# Editing a nanobody against a bacterial translational repressor

The target is the cytotoxic translational repressor of a bacterial toxin-antitoxin stability system.

Target sequence: MDVIWQPKAVKQLKKIGDRSIQQRLLGASHGLAEFDSCSNIKPMVGHKYTHRFRVGDWRLLLNVFEEISIVSIEEVKKRDEHTY

Starting nanobody, numbered sequentially along the chain: EVQLVESGGGLVQAGGSLRLSCAASGFTDDIDLVGWYRQAPGKQRVVVASILGDDLTYYPDSVKGRFTISRDNAKNTVYLQMNSLKPEDTAVYYCAKYEEVGNIVLLHWGQGTQVTVSS

In silico complex, binder last:
């Protein structure tokens, strides 16, 4: 699948003050090219985005368009420590 | 019209080095994310380096410490320095860059350059 970073998500990634977190998120995003084999992805029922992808304390919010083989990274957000 | 042209591939002995170039033209967008990918025969295209801006880089473990991506904005060119090459590095190498056109983001690919590493 083609992985696409939306401009909003790129700006959010650039605003993260920790270089190692930025590198980890950028690196993990390349794994989304093999979406079917990627762990830590969950669908988001009733949300404007289709899936979320967990990377440590962070998540990538995704729109997955399987019919055209695209994974679109829409936002980068820090998880709350009380997500459970 | 946008173009990506890879060059610098060739035949090299194991332990050798190559420097690939990706010349970009016609891009006017804000997205400054470029990647190098490779495709070995019968396998899928996989990332071997990416760069966002001037210095935010990523490498998979298979090439980390051996490959270096860099950018020369004056020449609109992204480089891949490949050191300590192994036969496993044999592949067609592609560069890819995002382009924003209106509200659409496109991923553009170059034509590829062959790298062959002999044992």
């Amino acid at each position: 699948m083609d992985v696409i970073w939306q401009p909003k998500a790129v700006k959010q990634l650039k605003k993260i003050g920790d270089r190692s977190i930025q590198q980890r998120l950028l690196g993990a995003s390349h794994g989304l090219a093999e979406f079917d084999s990627c762990s830590n992805i969950k669908p988001m029922v009733g949300h404007k985005y289709t899936h979320r992808f967990r990377v440590g304390d962070w998540r990538l919010l995704l729109n997955v368009f399987e019919e055209i083989s695209i994974v679109s990274i829409e936002e980068v957000k820090k998880r709350d420590e009380h997500t459970y | 019209e946008v173009q990506l042209v890879e060059s610098g591939g060739g035949l090299v002995q194991a332990g050798g080095s190559l420097r690939l170039s990706c010349a970009a033209s016609g891009f006017t967008d804000d997205i400054d994310l470029v990647g190098w990918y490779r495709q070995a025969p019968g396998k899928q295209r996989v990332v071997v380096a990416s760069i966002l801006g001037d210095d935010l880089t990523y490498y998979p473990d298979s090439v980390k410490g051996r490959f270096t991506i860099s950018r020369d904005n004056a020449k609109n060119t992204v480089y891949l320095q490949m050191n300590s090459l192994k036969p496993e590095d044999t592949a067609v190498y592609y560069c890819a860059k995002y382009e924003e056109v209106g509200n659409i983001v496109l991923l553009h690919w170059g034509q590829g350059t062959q790298v062959t590493v002999s044992s």

Every structure and every effect on binding described here is a computed prediction, not a measurement.

1. Does the binder gain from I to R at position 31, L to G at position 33 and L to S at position 56? In the starting design, the first parent, I31 touches target P7, L33 touches W5, and L56 lies against Q22, Q23 and L26. No, predicted binding falls sharply. The variant has no reliable placement on the target. Losing three hydrophobic side chains is a plausible cause, though their effects cannot be separated.

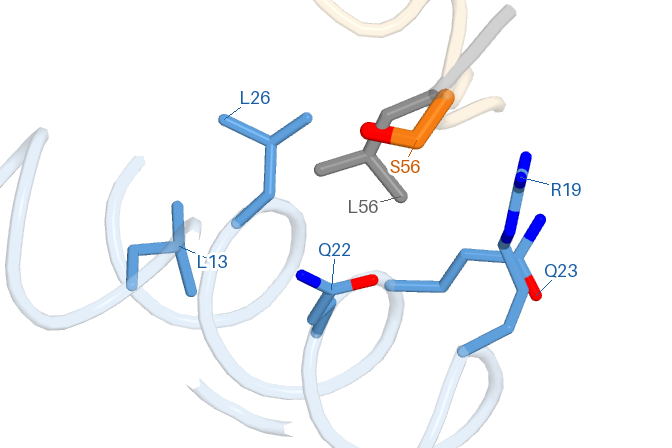
L to S at position 56, overlaid on the parent's pose, with the old side chain gray, the new one orange and target residues, including Q22, Q23 and L26, blue. Throughout, dashed lines are the polar contacts of just the one model drawn; the description keeps to bonds found in a majority of the models.

2. What is the verdict on L to Y at position 52, Y to N at position 58 and L to Y at position 107? Binder L52 meets target V10 and K14, Y58 covers L26, G27 and H30, and L107 grazes V3. Strongly detrimental, by prediction. No dependable bound arrangement emerges. Crowding at 52 or lost ring packing at 58 could each contribute.

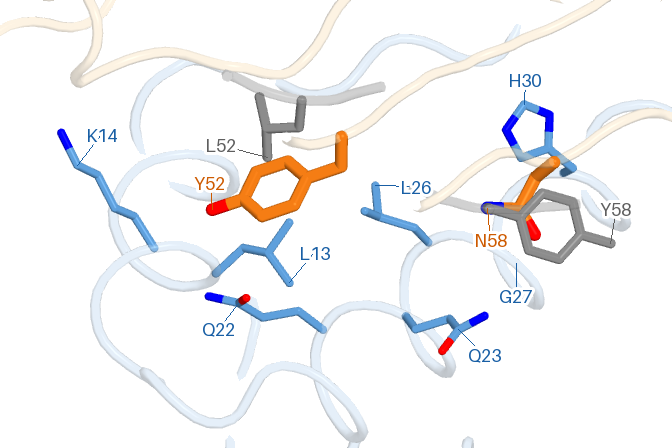
Y to N at position 58 and L to Y at position 52, with target K14, L26, G27 and H30.

3. Is the combination of L to Y at position 33, L to D at position 52 and D to S at position 55 an improvement or a regression? Binder L33 touches target W5, L52 meets V10 and K14, and D55 holds R19 through a salt bridge and a backbone hydrogen bond. A large predicted regression. The modelled complex is uncertain. A charge beside nonpolar target V10 may be costly, but no edit is tested alone.

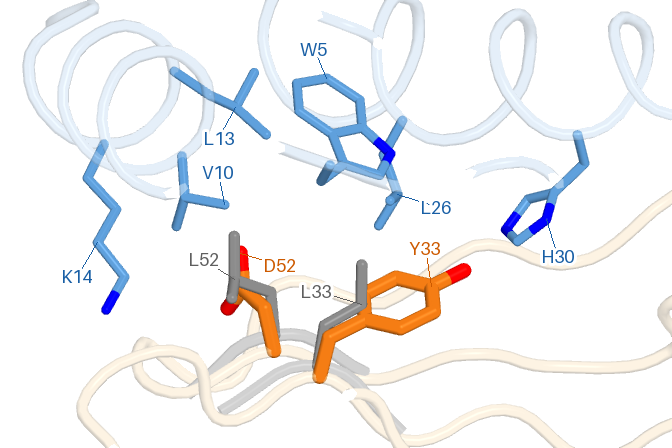
L to Y at position 33 and L to D at position 52, overlaid on the parent's pose, with target W5, V10 and K14.

4. Should S to Y at position 50 count as a gain in binding? This serine in the binder's CDR2 loop forms a hydrogen bond with target H30. No, it is predicted to lose heavily. The binder cannot be placed with confidence. Tyrosine keeps a hydroxyl but carries it at the end of a large ring, probably too far out for the space serine fills.

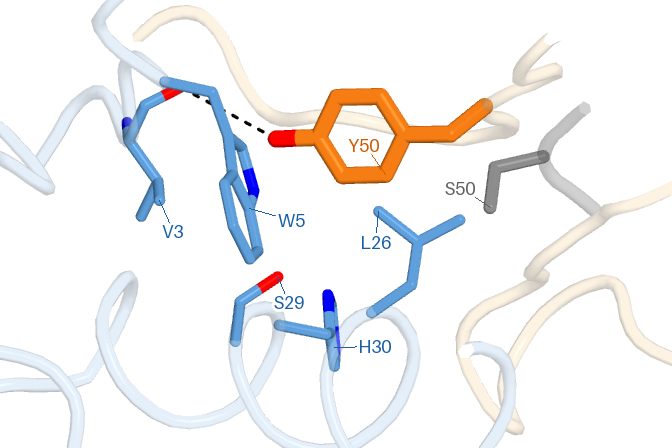
S to Y at position 50, with target W5, L26 and H30.

5. What is the verdict on L to Q at position 56, where the binder's leucine rests on Q22, Q23 and L26 of a target helix? Very detrimental to computed binding. There is no trustworthy pose to inspect. Glutamine is close to leucine in size but polar, which suggests that this patch needs a hydrophobic partner despite its own two glutamines.

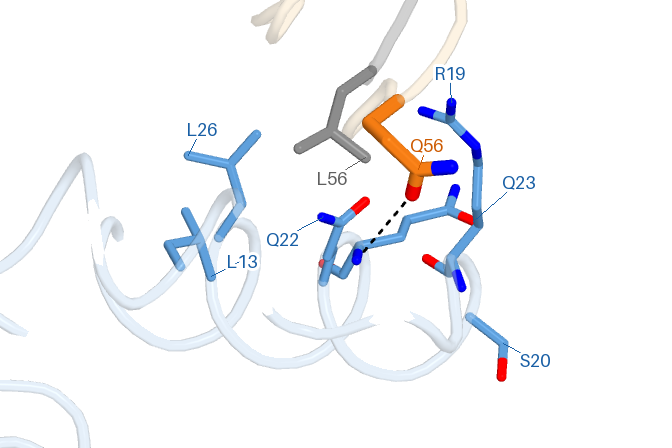
L to Q at position 56, with target Q22, Q23 and L26.

6. Is Y to L at position 98 an improvement or a regression over the parent? This CDR3 tyrosine lies along target strand residues V3, I4 and W5 and hydrogen-bonds to the V3 backbone. A large predicted improvement, and the variant becomes the parent. Leucine keeps the contacts with I4 and W5 while giving up V3 and the hydrogen bond. The ring likely fits poorly here, at a cost that its hydrogen bond does not repay.

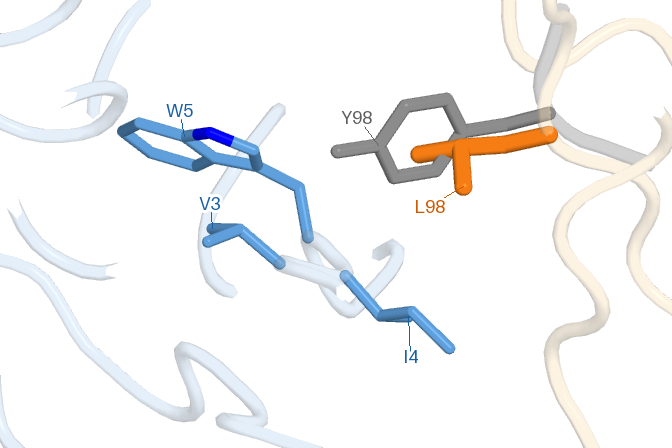
Y to L at position 98, with target V3, I4 and W5.

7. Does D to E at position 55 gain binding? Binder D55 has both a salt bridge and a backbone hydrogen bond with target R19. No, the predicted effect is neutral, and the parent keeps aspartate. The longer glutamate retains the salt bridge without the backbone bond, so the exact geometry of this pairing seems to matter little.

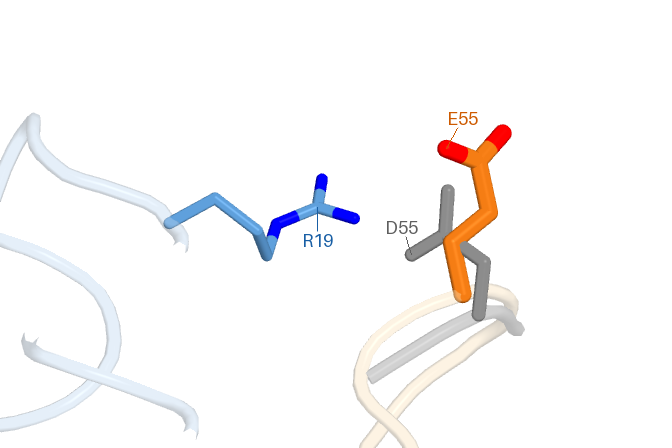
D to E at position 55, with target R19.

8. What is the verdict on L to W at position 33, the CDR1 residue that leans against target W5? Strongly detrimental in the prediction, so leucine stays. No convincing complex is found. Two tryptophans can stack favorably, but only with enough room, and a space that suits leucine may be too tight for a double ring.

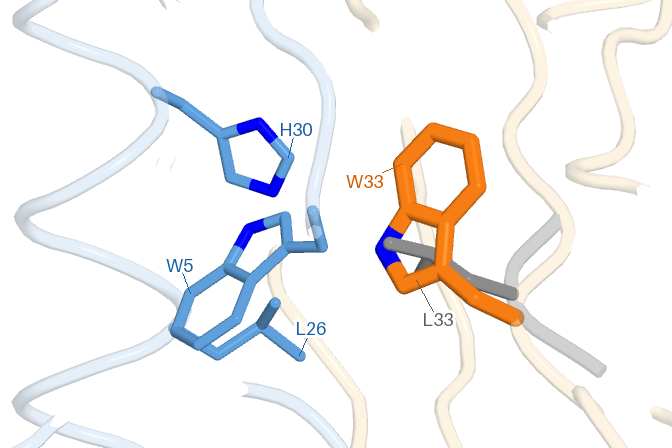
L to W at position 33, with target W5, L26 and H30.

9. Do D to N at position 55, T to N at position 57 and L to Q at position 98 bring an improvement or a regression? Binder D55 pairs with target R19, T57 brushes Q23 and L26, and L98 touches I4 and W5. A predicted improvement, and all three edits enter the parent. N55 keeps the backbone bond to R19 and trades the salt bridge for a hydrogen bond, while N57 makes a backbone hydrogen bond to Q23. Q98 still touches I4 and W5 and adds a hydrogen bond to the W5 backbone. The added bonds may explain the gain, but no single edit can take the credit.

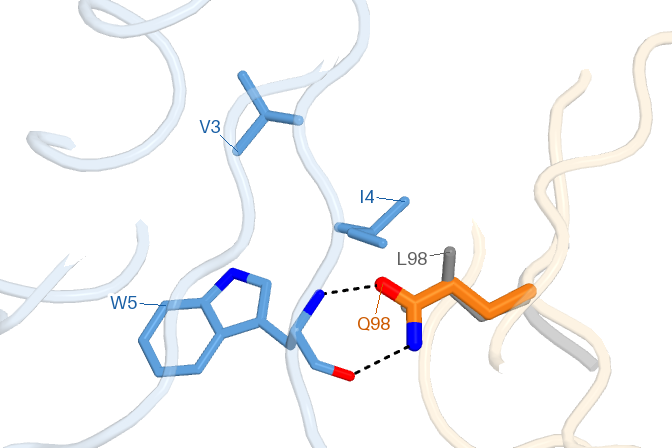
L to Q at position 98, with target V3, I4 and W5.

10. Should Y to L at position 58 be considered a gain in binding? The binder's tyrosine spans target L26, G27 and H30. No, it loses predicted binding and is set aside. Leucine touches Q23, L26 and G27 but no longer reaches H30. Because glycine has no side chain, G27 leaves a flat spot on the helix, which a broad ring probably covers better.

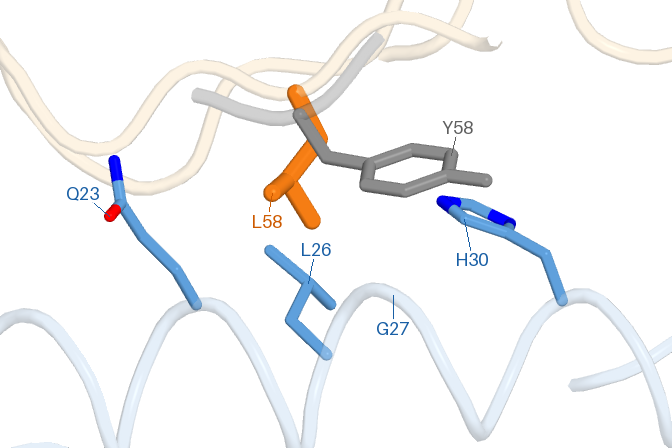
Y to L at position 58, with target Q23, L26, G27 and H30.

11. What is the verdict on L to I at position 107? In the current parent, this CDR3 leucine contacts target D2 and I4. Neutral, as computed, so the parent is unchanged. Isoleucine stays against D2 and lets go of I4, suggesting that this particular contact with I4 contributes little.

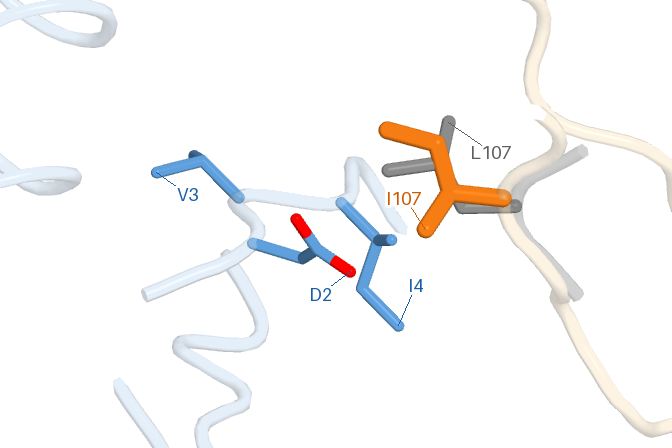
L to I at position 107, with target D2, V3 and I4.

12. Is N to D at position 55 an improvement or a regression? Binder N55 hydrogen-bonds to target R19 through both backbone and side chain. Neither; it is predicted to perform on par, and asparagine stays. Aspartate keeps the backbone bond and restores the salt bridge with no evident benefit. The gain in round 9 therefore probably comes from position 57, position 98 or both.

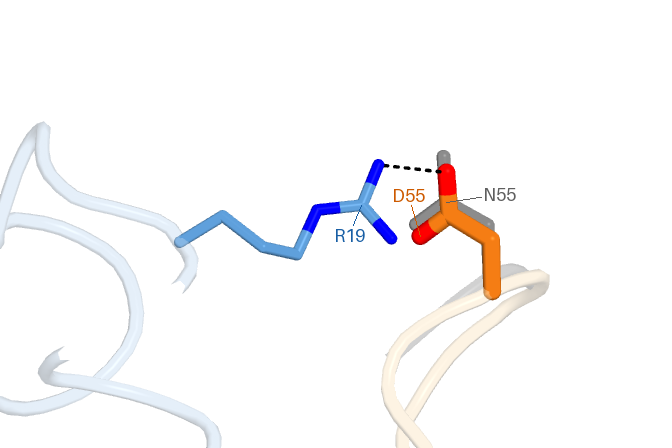
N to D at position 55, with target R19.

13. Does the binder gain from N to K at position 55, which replaces the amide bonded to target R19 with a positive charge? No, expected binding is about the same, and the edit is not kept. Lysine only skims R19, and binder V105 loses its contact with target Q6. Like charges repel, but a flexible lysine can presumably turn toward solvent, and the link to R19 appears dispensable.

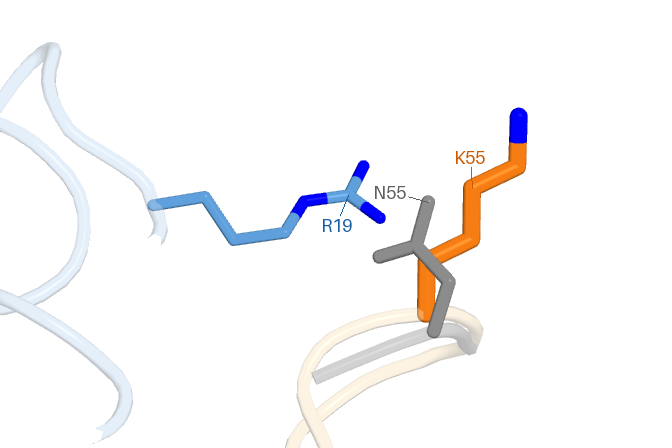
N to K at position 55, with target R19.

14. What is the verdict on Q to F at position 98? The binder's glutamine lies against target I4 and W5 and hydrogen-bonds to the W5 backbone. Highly detrimental to predicted binding. Phenylalanine touches the same residues but cannot make that bond, and binder N55 also loses a hydrogen bond to target R19. A rigid ring with no polar group seems a poor match for this strand.

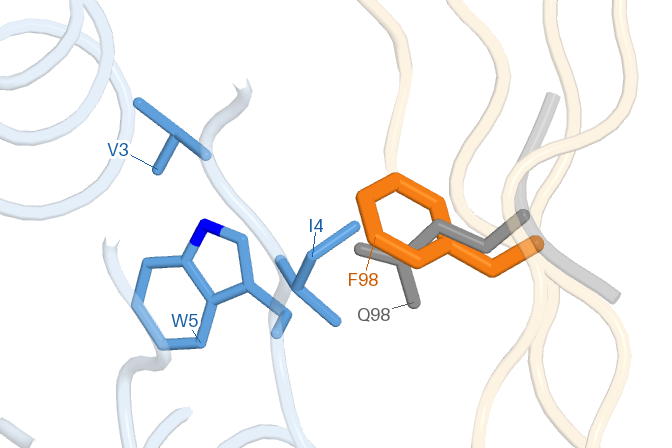
Q to F at position 98, with target V3, I4 and W5.

15. Is Q to Y at position 98 an improvement or a regression? It puts the starting residue in place of the glutamine that engages target I4 and W5. A large regression in modelled binding. Tyrosine again contacts V3, I4 and W5, bonding to the backbone of V3 instead of W5. Both aromatic residues fare badly, so the likely problem is the ring itself, even when it touches more of the target.

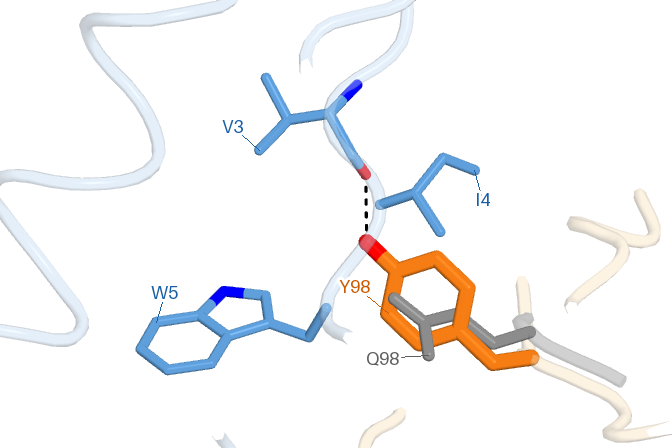
Q to Y at position 98, with target V3, I4 and W5.

16. Is there a gain from N to I at position 57, Q to L at position 98 and L to Y at position 107? Binder N57 has a backbone bond to target Q23, Q98 engages I4 and W5, and L107 touches D2 and I4. No, the predicted loss is large. I57 hardly reaches Q23, L98 only grazes W5 and V10, and binder V105 loses target I4. Y107 touches I4 and takes over the bond to the W5 backbone. CDR3 may have shifted along the strand, though the responsible edit is unclear.

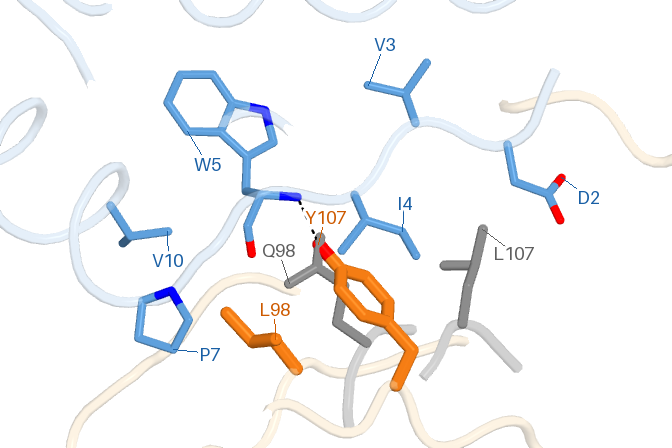
Q to L at position 98 and L to Y at position 107, with target D2, I4, W5 and V10.

17. What is the verdict on Q to I at position 98, where the parent has side-chain packing with target I4 and W5 and a bond to the W5 backbone? Detrimental, by prediction, so glutamine remains. Isoleucine makes only faint contact with either residue and offers no side-chain hydrogen bond. Shorter and branched near its backbone, it probably lacks the reach.

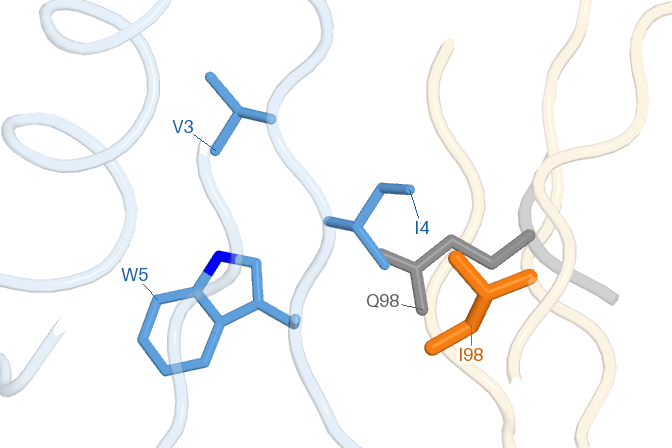
Q to I at position 98, with target V3, I4 and W5.

18. Is Q to A at position 98, which trims the side chain facing target I4 and W5 to a methyl group, an improvement or a regression? A computed regression. Alanine has no lasting target contact. Elsewhere, binder D32 loses its salt bridge to target K14, N55 a hydrogen bond to R19, and E100 its contact with P7. The setback is still smaller than with the aromatic residues, suggesting that underfilling this site costs less than overfilling it.

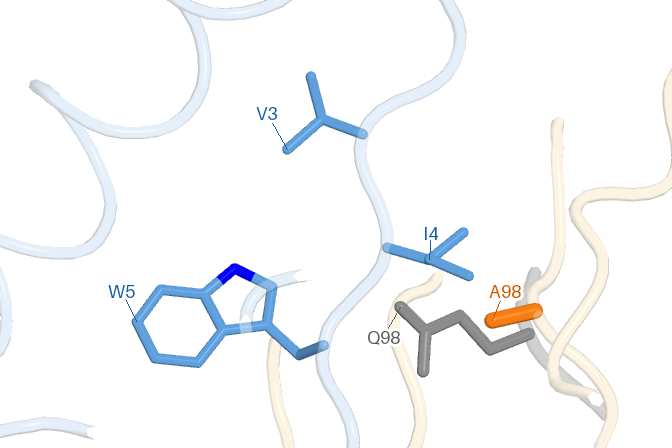
Q to A at position 98, with target V3, I4 and W5.

19. Should L to I at position 56 count as a gain in binding? The binder's leucine sits against target Q22, Q23 and L26. Yes, it gains predicted binding and becomes the parent. Isoleucine touches the same residues, while binder N55 loses a hydrogen bond to target R19, so the contacts do not explain the gain. Its different branching may fit the helix better while keeping the hydrophobic character that glutamine lacks.

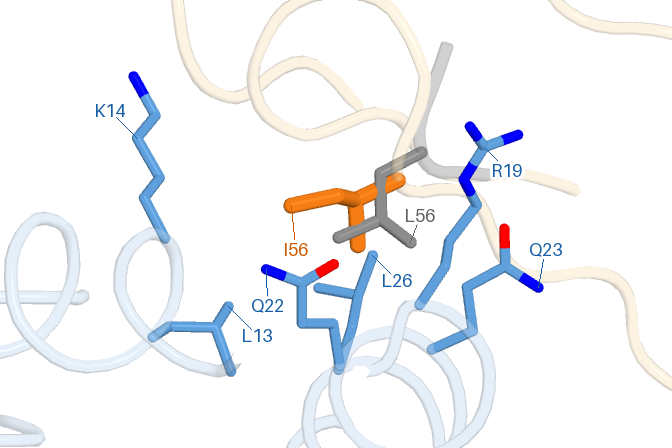
L to I at position 56, with target Q22, Q23 and L26.

The best design overall is the variant from round 19, whose predicted binding is far better than the start's and whose interface is confidently modelled. Relative to the start, it carries D to N at position 55, L to I at position 56, T to N at position 57 and Y to Q at position 98.

Final sequence: EVQLVESGGGLVQAGGSLRLSCAASGFTDDIDLVGWYRQAPGKQRVVVASILGDNINYYPDSVKGRFTISRDNAKNTVYLQMNSLKPEDTAVYYCAKQEEVGNIVLLHWGQGTQVTVSS

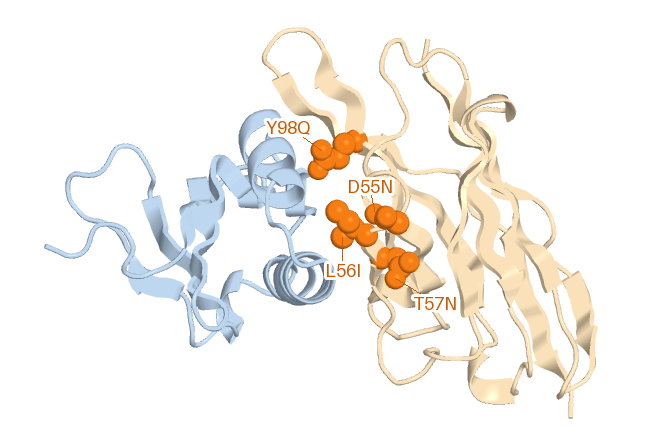
The whole final complex, with the target pale blue, the binder pale orange and the side chains that differ from the start as orange spheres.

Against the target helix bearing Q22 to H30, the predictions favor a closely fitted CDR2. Binder position 56 prefers a branched hydrophobic side chain, with isoleucine ahead of leucine and glutamine far behind. Position 58 does better with tyrosine than leucine over target G27 and H30, and position 50 does far better with a small serine bonded to H30 than with tyrosine.

Along the target strand, they favor glutamine at binder position 98, slender enough to lie against I4 and W5 and able to bond to the backbone. Aromatic rings there are the clearest thing to avoid, and isoleucine and alanine also fall short. Binder position 33, which faces target W5 as well, prefers leucine to tryptophan.

Binder L52, against target V10, L13 and K14, and N57, at target Q23, are reasonable to keep, although both positions are edited only in combinations. Position 55 accepts acidic, amide or basic side chains with little predicted change, and position 107 takes leucine or isoleucine. Overall, the predictions favor side chains sized to fit the helix and strand over added bulk or a charge pair with target R19.